# Mutating a nanobody against a PadR family regulator

The target was a PadR family transcriptional regulator from Salinirubellus salinus, and the sequence used may represent one domain of the protein. The binder was a nanobody (VHH). All structures and binding outcomes here are computational predictions, not experimental measurements.

Target sequence: MHNLSSFQRDLLITVAGMGPISGTEIKDHIEERWGEEVNHSRLYPNLEDLAMMNLIRINKNTGGRHNHYSVMPMGERNITSYREWESNHLDEEEDAEREENDEIE

Starting nanobody sequence: QVQLVESGGGLVQPGGSLRLSCAASGSITSFSVMGWYRQAPGEQRESVASMRSDGKTYYADSVKGRFTISRDNAKNTVALQMNSLKPEDTAVYYCHALVQRGDTIDEYWGQGTQVTVSS

Computed backbone of the complex, before any changes:
Amino acid sequence: MHNLSSFQRDLLITVAGMGPISGTEIKDHIEERWGEEVNHSRLYPNLEDLAMMNLIRINKNTGGRHNHYSVMPMGERNITSYREWESNHLDEEEDAEREENDEIE
Amino acid sequence: QVQLVESGGGLVQPGGSLRLSCAASGSITSFSVMGWYRQAPGEQRESVASMRSDGKTYYADSVKGRFTISRDNAKNTVALQMNSLKPEDTAVYYCHALVQRGDTIDEYWGQGTQVTVSS
């Protein structure tokens, strides 16, 4: 399992939900979500990191100079695993008491 | 035109070792990331190990602790030391590199070298 920063997690989810998507479009979306500017020196190295972790794919766009980014199957599994962890953590109080009862006794 | 050239593949017994090497030929290019992917028959190509020019590394869980990536930024070369090889490591291994150019990231691939781990 990959250990992502909160920024990288938001990037990955953005690419998965909106992809194929350009770097400029990712930037605009993340700035709106975070309420602050995101410069090239933060954005593109983190997109490279996600690509080298095999979580996103870099695609050349036809006719343009912009890359487009799309999620890889490993990236989808990373998101699914995170959502499952989140759901289990938030819901686990009601189940933990009963599910851990030892029926072997 | 930049071309990545791999070497070092071959046949090896389980538990053995191989060292893959890759060099960029052609124009001088400063790569932001160099690394290795692999593809077994009937499977998708997957990242094995990668290294940024500043030394940050990534390893797939299946190879962590057994494989070691290294690179020489001045020579534009990357190497993969593969130890404790398993039949599951059998695949074509591809050299891979990235160049960040302003608002784009350009991607380069080698032709691949076969690694076979078999008794």
């Amino acid at each position: 399992m990959h250990n992502l920063s909160s920024f990288q997690r938001d990037l990955l989810i953005t690419v998965a939900g909106m992809g194929p998507i350009s770097g400029t479009e990712i930037k605009d979306h993340i700035e709106e979500r975070w309420g602050e500017e995101v410069n090239h020196s933060r954005l593109y190295p983190n997109l490279e990191d996600l690509a080298m972790m095999n979580l996103i794919r870099i695609n050349k766009n036809t006719g343009g100079r912009h890359n487009h980014y799309s999620v890889m199957p490993m990236g989808e599994r990373n998101i699914t695993s995170y959502r499952e962890w989140e759901s289990n953590h938030l819901d686990e109080e009601e189940d933990a008491e009963r599910e851990e009862n030892d029926e072997i006794e | 035109q930049v071309q990545l050239v791999e070497s070092g593949g071959g046949l090896v017994q389980p538990g053995g070792s191989l060292r893959l090497s890759c060099a960029a030929s052609g124009s001088i290019t400063s790569f932001s990331v160099m690394g290795w992917y692999r593809q077994a028959p009937g499977e998708q190509r997957e990242s094995v190990a990668s290294m940024r020019s500043d030394g940050k590394t990534y390893y797939a869980d299946s190879v962590k602790g057994r494989f070691t990536i290294s690179r020489d930024n001045a020579k534009n070369t990357v190497a993969l030391q593969m130890n404790s090889l398993k039949p599951e490591d059998t695949a074509v291994y591809y050299c891979h590199a990235l160049v960040q150019r302003g608002d784009t990231i350009d991607e380069y691939w080698g032709q691949g070298t076969q690694v076979t781990v078999s008794s």

Residues are numbered sequentially along each chain, so nanobody positions do not follow a standard antibody scheme.

The starting design sat against a helical stretch of the target that includes Glu48, Asp49, Met52 and Met53. From CDR1, Ser32 hydrogen-bonded to target Glu48, and Val33 rested against Glu48 and Met52. From CDR2, Arg52 and Lys56 formed salt bridges with target Asp49, while Ser50, Arg52 and Tyr58 gathered around target Met52, with Tyr58 also reaching Met53. Framework Ser47 hydrogen-bonded to the backbone of target Met52 and touched Asn54.

CDR3 covered the neighboring surface. Its Leu98 and Ile105 lay against target Glu48 and the strand residue Ile58, and the backbone of Ile105 hydrogen-bonded to target Asn67. Nanobody Gln100 met target Tyr44, and Asp103 hydrogen-bonded to target His40. Each trial mutated the current lead, the best design up to that point, and was compared with it.

## Trial 1: p.Ile105Phe

The CDR3 mutation p.Ile105Phe was strongly disfavored by the calculation. Isoleucine had fitted against target Glu48 and Ile58 while its backbone bonded to Asn67. With phenylalanine, the nanobody could not be placed reliably on the target, so there were no new contacts to inspect. The ring is also hydrophobic, but it is longer and flatter, and may not have fitted without displacing that backbone. The starting design remained the current lead.

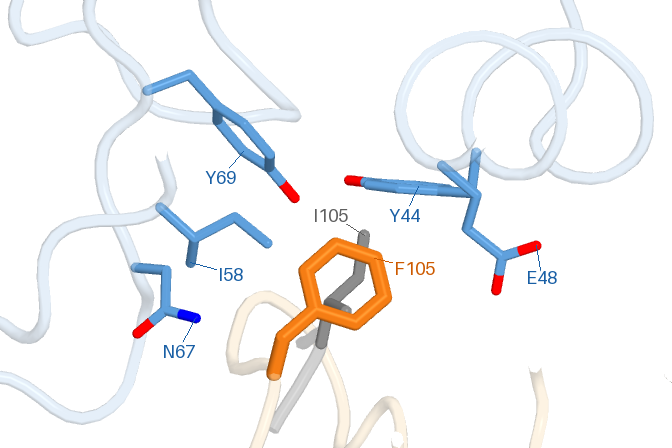
The p.Ile105Phe site with target Tyr44, Glu48, Ile58, Asn67 and Tyr69, showing the old side chain in gray, the new one in orange and target residues in blue. In every panel, a dashed line is a polar contact in that particular model; a bond that most other predictions lack is treated as absent in the text.

## Trial 2: p.Tyr58Leu

With p.Tyr58Leu in CDR2, predicted binding was much weaker. The tyrosine had spanned target Met52 and Met53, whereas the leucine variant had no dependable binding geometry. Aromatic rings pair well with the polarizable sulfur of methionine, and the shorter leucine probably could not supply the same broad surface. Tyr58 was kept.

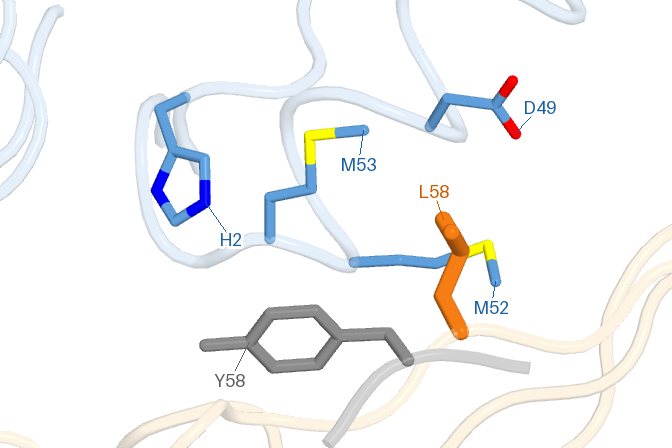
Close-up of p.Tyr58Leu with target His2, Asp49, Met52 and Met53.

## Trial 3: p.Gln100Trp

The CDR3 mutation p.Gln100Trp was predicted to destabilize the complex severely. Glutamine had leaned on target Tyr44, but the tryptophan variant settled into no convincing arrangement. Although tryptophan can stack with tyrosine, its rigid double ring may have been hard to accommodate where a slim, flexible, polar side chain had been. The mutation was dropped.

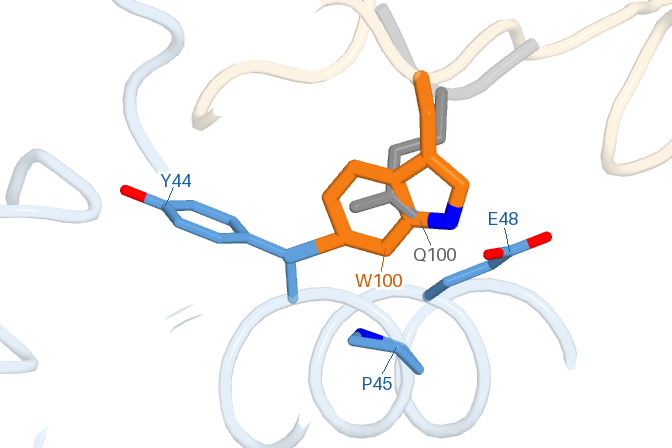
Position 100 in p.Gln100Trp, beside target Tyr44, Pro45 and Glu48.

## Trial 4: p.Ser50Ile

In CDR2, p.Ser50Ile was computed to be highly unfavorable. Serine had sat against target Met52, and with isoleucine the placement of the nanobody became uncertain. A hydrophobic side chain would seem a natural partner for methionine, but nanobody Val33, Arg52 and Tyr58 already surrounded that residue, and there may have been little space left. The current lead was unchanged.

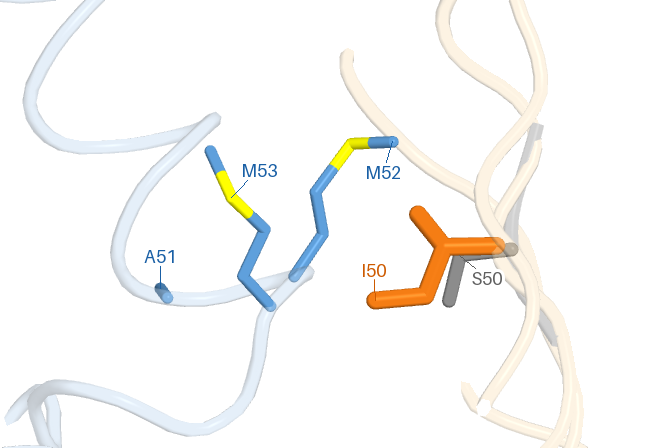
The p.Ser50Ile variant laid onto the earlier design's pose, with target Ala51, Met52 and Met53.

## Trial 5: p.Leu98Tyr

The calculation heavily disfavored p.Leu98Tyr in CDR3. Leucine had contacted both Glu48 on the target helix and Ile58 on the strand, while the tyrosine variant yielded no trustworthy complex. A long ring ending in a hydroxyl was plausibly too large for a site that leucine shared with nanobody Ile105. Leu98 stayed.

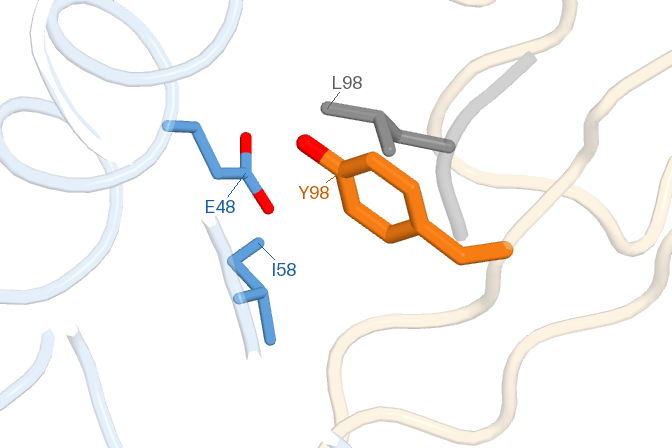
Close-up of p.Leu98Tyr with target Glu48 and Ile58.

## Trial 6: p.Gln100Lys

Predicted binding became far weaker with p.Gln100Lys in CDR3. The glutamine had touched target Tyr44, and no reliable contacts could be assigned to the lysine, despite the acidic target Glu48 nearby. Since both a large aromatic and a flexible cation had fared poorly, the position may depend on the moderate size and neutral amide of glutamine. The starting design was still the current lead.

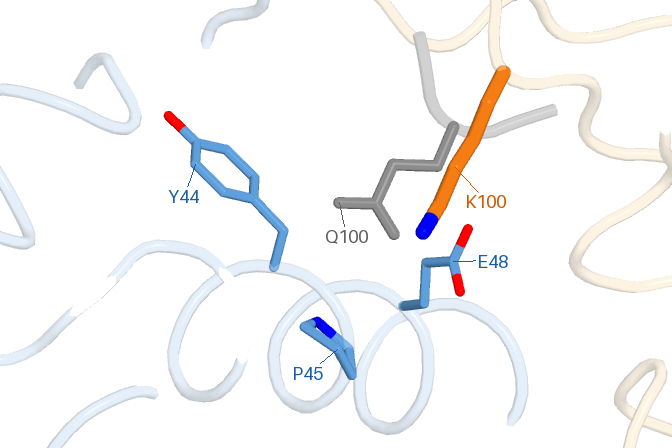
The p.Gln100Lys variant superposed on the earlier design's pose, with target Tyr44, Pro45 and Glu48.

## Trial 7: p.Ser50Gln

The CDR2 mutation p.Ser50Gln was predicted to be strongly destabilizing. Serine's contact with target Met52 gave way to a complex too uncertain to interpret. Glutamine is polar and isoleucine is not, yet both are larger than serine, which pointed to size as the likely shared problem. Ser50 was retained.

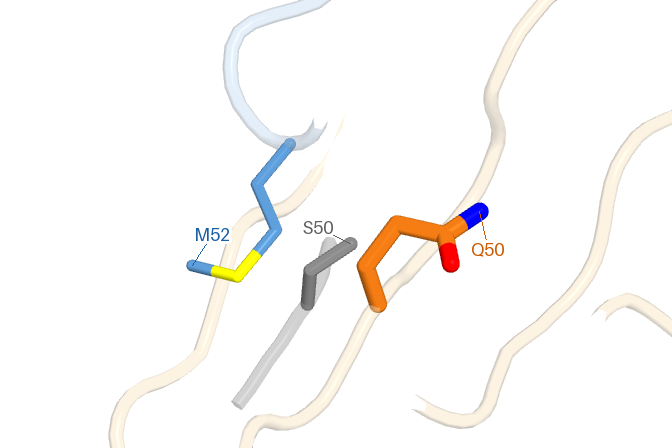
Position 50 in p.Ser50Gln, next to target Met52.

## Trial 8: p.Lys56His

With p.Lys56His in CDR2, predicted binding was essentially unchanged. Lysine had formed a salt bridge with target Asp49, whereas the shorter, mostly neutral histidine made no consistent contact with the target. Elsewhere, nanobody Tyr37 gained a hydrogen bond to the backbone of target Ala51. That bond may have offset the loss, or the lysine bridge may have contributed little. The mutation was not carried forward.

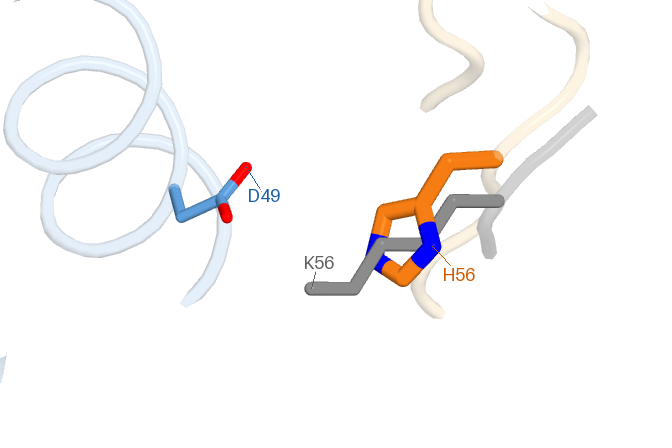
Close-up of p.Lys56His with target Asp49.

## Trial 9: p.Lys56Arg

With p.Lys56Arg in CDR2, predicted binding was stronger. Arginine kept the salt bridge that lysine had made with target Asp49, and nanobody Arg52 gained one with target Glu48. A guanidinium group can meet a carboxylate with paired hydrogen bonds, and it may also have helped position Arg52. Given the neutral histidine result, the benefit probably came from this arrangement more than from charge alone. This variant became the current lead.

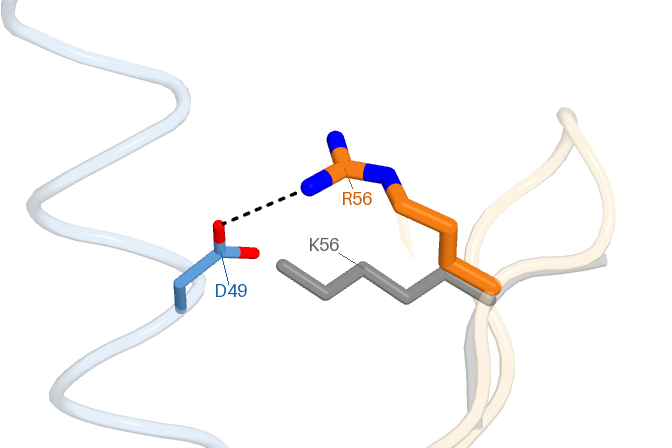
Position 56 in p.Lys56Arg, shown with target Asp49.

## Trial 10: p.Glu107Gln

The CDR3 mutation p.Glu107Gln was favored by the calculation. Glutamate had only grazed target Ile58, but glutamine lay against it and hydrogen-bonded to its backbone. The two side chains are nearly the same size, yet the amide can donate a hydrogen bond, which a charged carboxylate cannot. Removing a negative charge near an acidic target may also have helped. The current lead now carried both p.Lys56Arg and p.Glu107Gln.

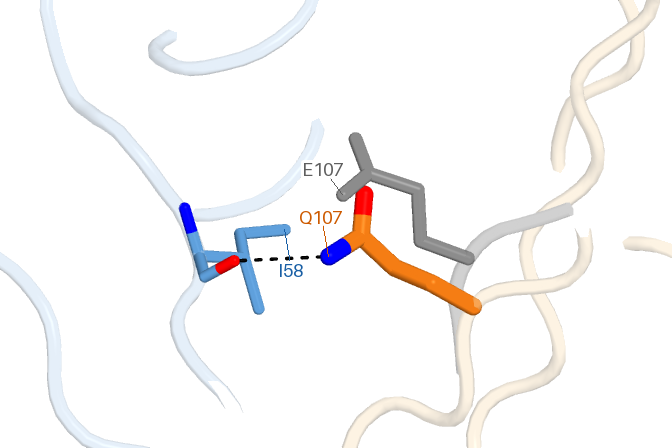
Close-up of p.Glu107Gln with target Ile58.

## Trial 11: p.Ser32Leu

In CDR1, p.Ser32Leu was computed to be very unfavorable. The serine had hydrogen-bonded to target Glu48, and the leucine variant had no well-defined position on the target. Leucine lacks the hydroxyl and would put nonpolar bulk beside a carboxylate, either of which could account for the result. The mutation was discarded.

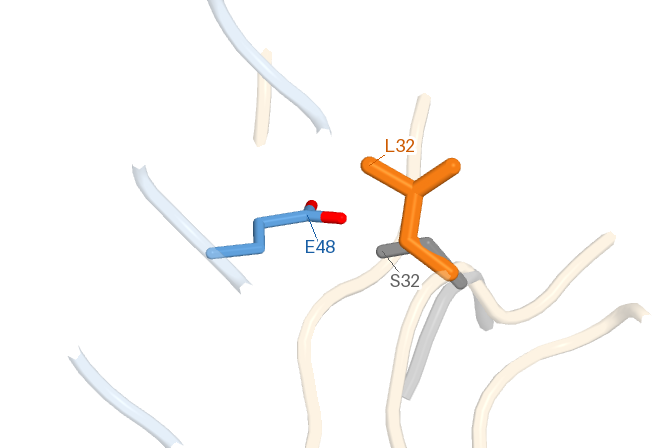
The p.Ser32Leu variant laid onto the earlier design's pose, with target Glu48.

## Trial 12: p.Ser50Ile

Tried again, now alongside Arg56 and Gln107, p.Ser50Ile made predicted binding much weaker. This time the complex could be interpreted, and isoleucine touched target Met52 as serine had. However, nanobody Arg56 lost its salt bridge with target Asp49, and Leu98 lost contact with target Ile58. Losses in both CDR2 and CDR3 suggested that the extra bulk had shifted the nanobody on the helix. The current lead kept Ser50.

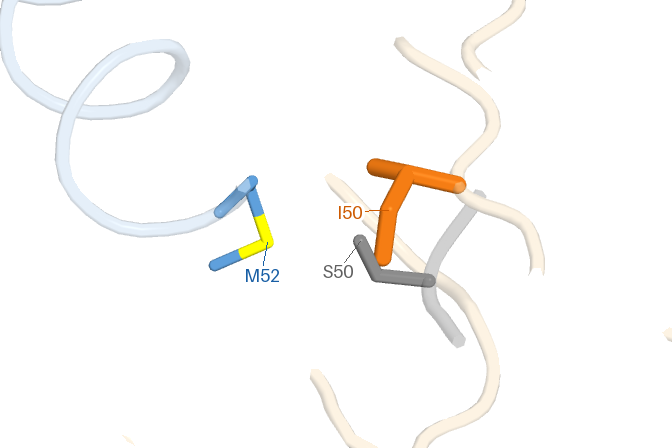
Close-up of p.Ser50Ile with target Met52.

## Trial 13: p.Leu98Ile

The calculation was about neutral toward p.Leu98Ile in CDR3. Leucine had reached target Glu48 and Ile58, while isoleucine reached only Glu48. That glutamate also lost its hydrogen bond from nanobody Ser32 and its contacts with Val33 and Ile105. In exchange, the backbone of nanobody Arg45 bonded to target Arg57, and Ser47 came to rest against target Met52. Unlike tyrosine, a side chain of leucine's size seemed to be accommodated by redistributing contacts. The mutation was not adopted.

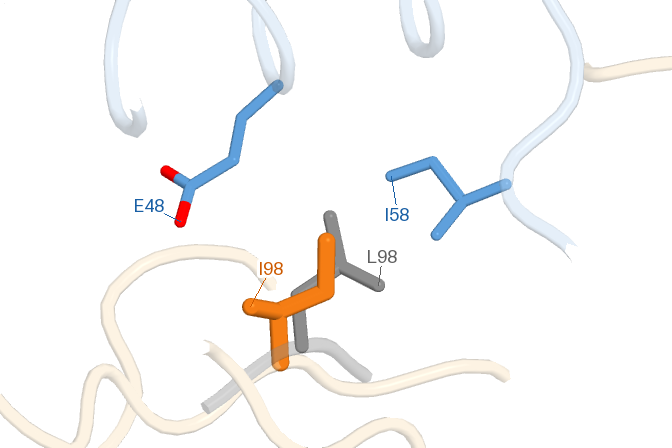
Position 98 in p.Leu98Ile, with target Glu48 and Ile58.

## Trial 14: p.Val33Gly

Predicted binding hardly changed with p.Val33Gly in CDR1. Valine had contacted target Glu48 and Met52, whereas glycine only brushed Met52, and nanobody Leu98 also slipped off target Ile58. The contacts did not explain why these losses cost so little. Val33 remained in the current lead.

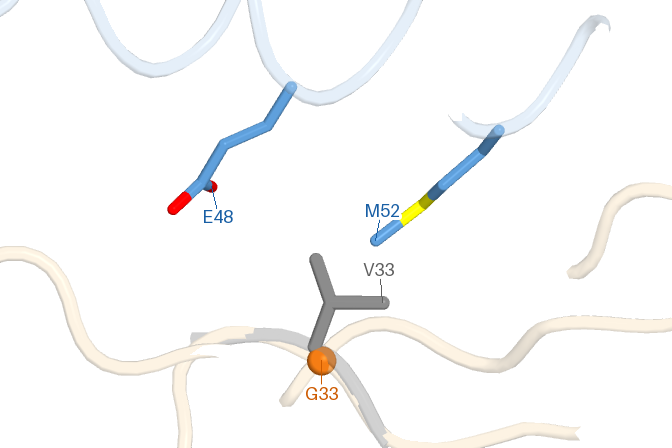
Close-up of p.Val33Gly with target Glu48 and Met52.

## Trial 15: p.Ser50Asp

The CDR2 mutation p.Ser50Asp was predicted to destabilize the complex greatly. Serine had nestled against target Met52, but no credible binding arrangement emerged with aspartate. As with isoleucine and glutamine, added size was a likely cause, perhaps compounded here by the cost of burying a charge against methionine. Ser50 was kept again.

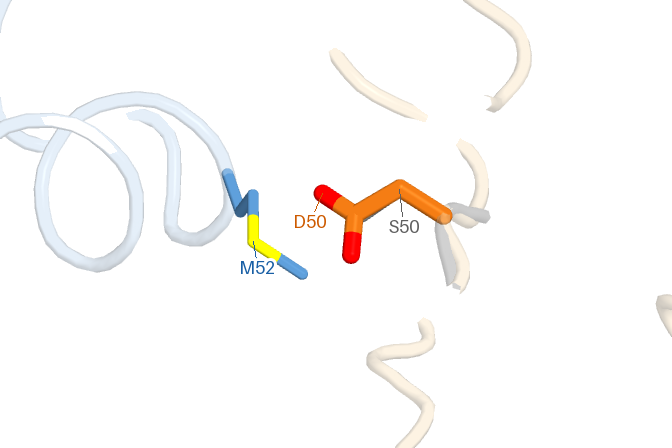
The p.Ser50Asp variant superposed on the earlier design's pose, with target Met52.

## Trial 16: p.Thr104Phe

With p.Thr104Phe in CDR3, computed binding stayed about the same. Threonine had skimmed target Arg65, His66 and Asn67, while phenylalanine lay against the loop residues Arg65 and His66. Nanobody Gln100 meanwhile left target Tyr44, contacted Pro45 and Glu48, and hydrogen-bonded to the latter. An aromatic ring can suit arginine and histidine, but any benefit may have been small at this loop or cancelled by the rearrangement. The mutation was not carried forward.

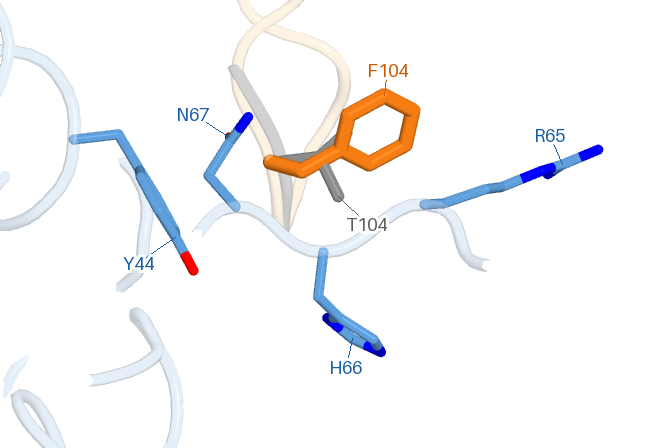
Close-up of p.Thr104Phe with target Tyr44, Arg65, His66 and Asn67.

## The final design

The best design overall was the one from trial 10, carrying p.Lys56Arg and p.Glu107Gln. Its predicted binding was much stronger than that of the starting design, although confidence in the modelled interface was only moderate.

Final nanobody sequence: QVQLVESGGGLVQPGGSLRLSCAASGSITSFSVMGWYRQAPGEQRESVASMRSDGRTYYADSVKGRFTISRDNAKNTVALQMNSLKPEDTAVYYCHALVQRGDTIDQYWGQGTQVTVSS

In this model, nanobody Arg52 formed salt bridges with target Glu48 and Asp49, Arg56 paired with Asp49, and Gln107 bonded to the backbone of target Ile58. Nanobody Tyr58 added a hydrogen bond to the backbone of target Met53, and Ile105 extended its contacts to target Tyr44 and Tyr69.

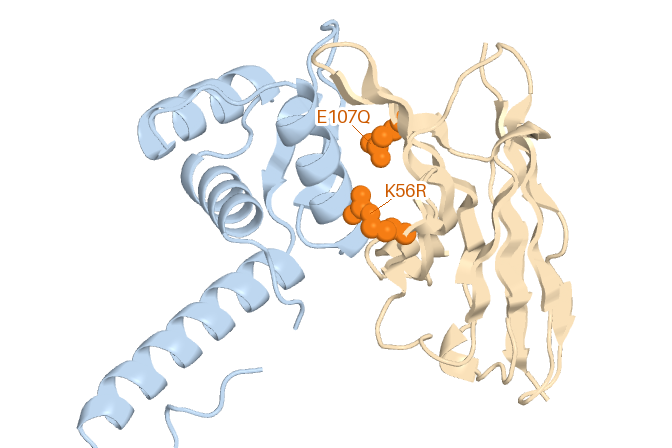
The whole final complex, with the target in pale blue, the nanobody in pale orange and the side chains that differ from the start as orange spheres.

## What this target wants from a binder

The predictions favored positive charge facing target Glu48 and Asp49, supplied by nanobody Arg52, which was never varied, and by arginine in preference to lysine or histidine at position 56. They also preferred serine to leucine at position 32, beside Glu48. Around target Met52 and Met53, they favored aromatic Tyr58 and small Ser50.

Against target Ile58, the calculations preferred medium aliphatic side chains, leucine or isoleucine at nanobody position 98 and isoleucine at 105, together with a neutral amide at 107 that could bond to the strand backbone. Glutamine was the preferred residue tested at position 100, near target Tyr44. Positions 33 and 104 each tolerated a substitution without predicted gain.

The changes to avoid, by these predictions, were larger side chains at 50, leucine at 32 or 58, aromatic rings at 98 or 105, and tryptophan or lysine at 100. Both predicted gains came from conservative mutations that refined polar contacts while keeping roughly the same side-chain shape.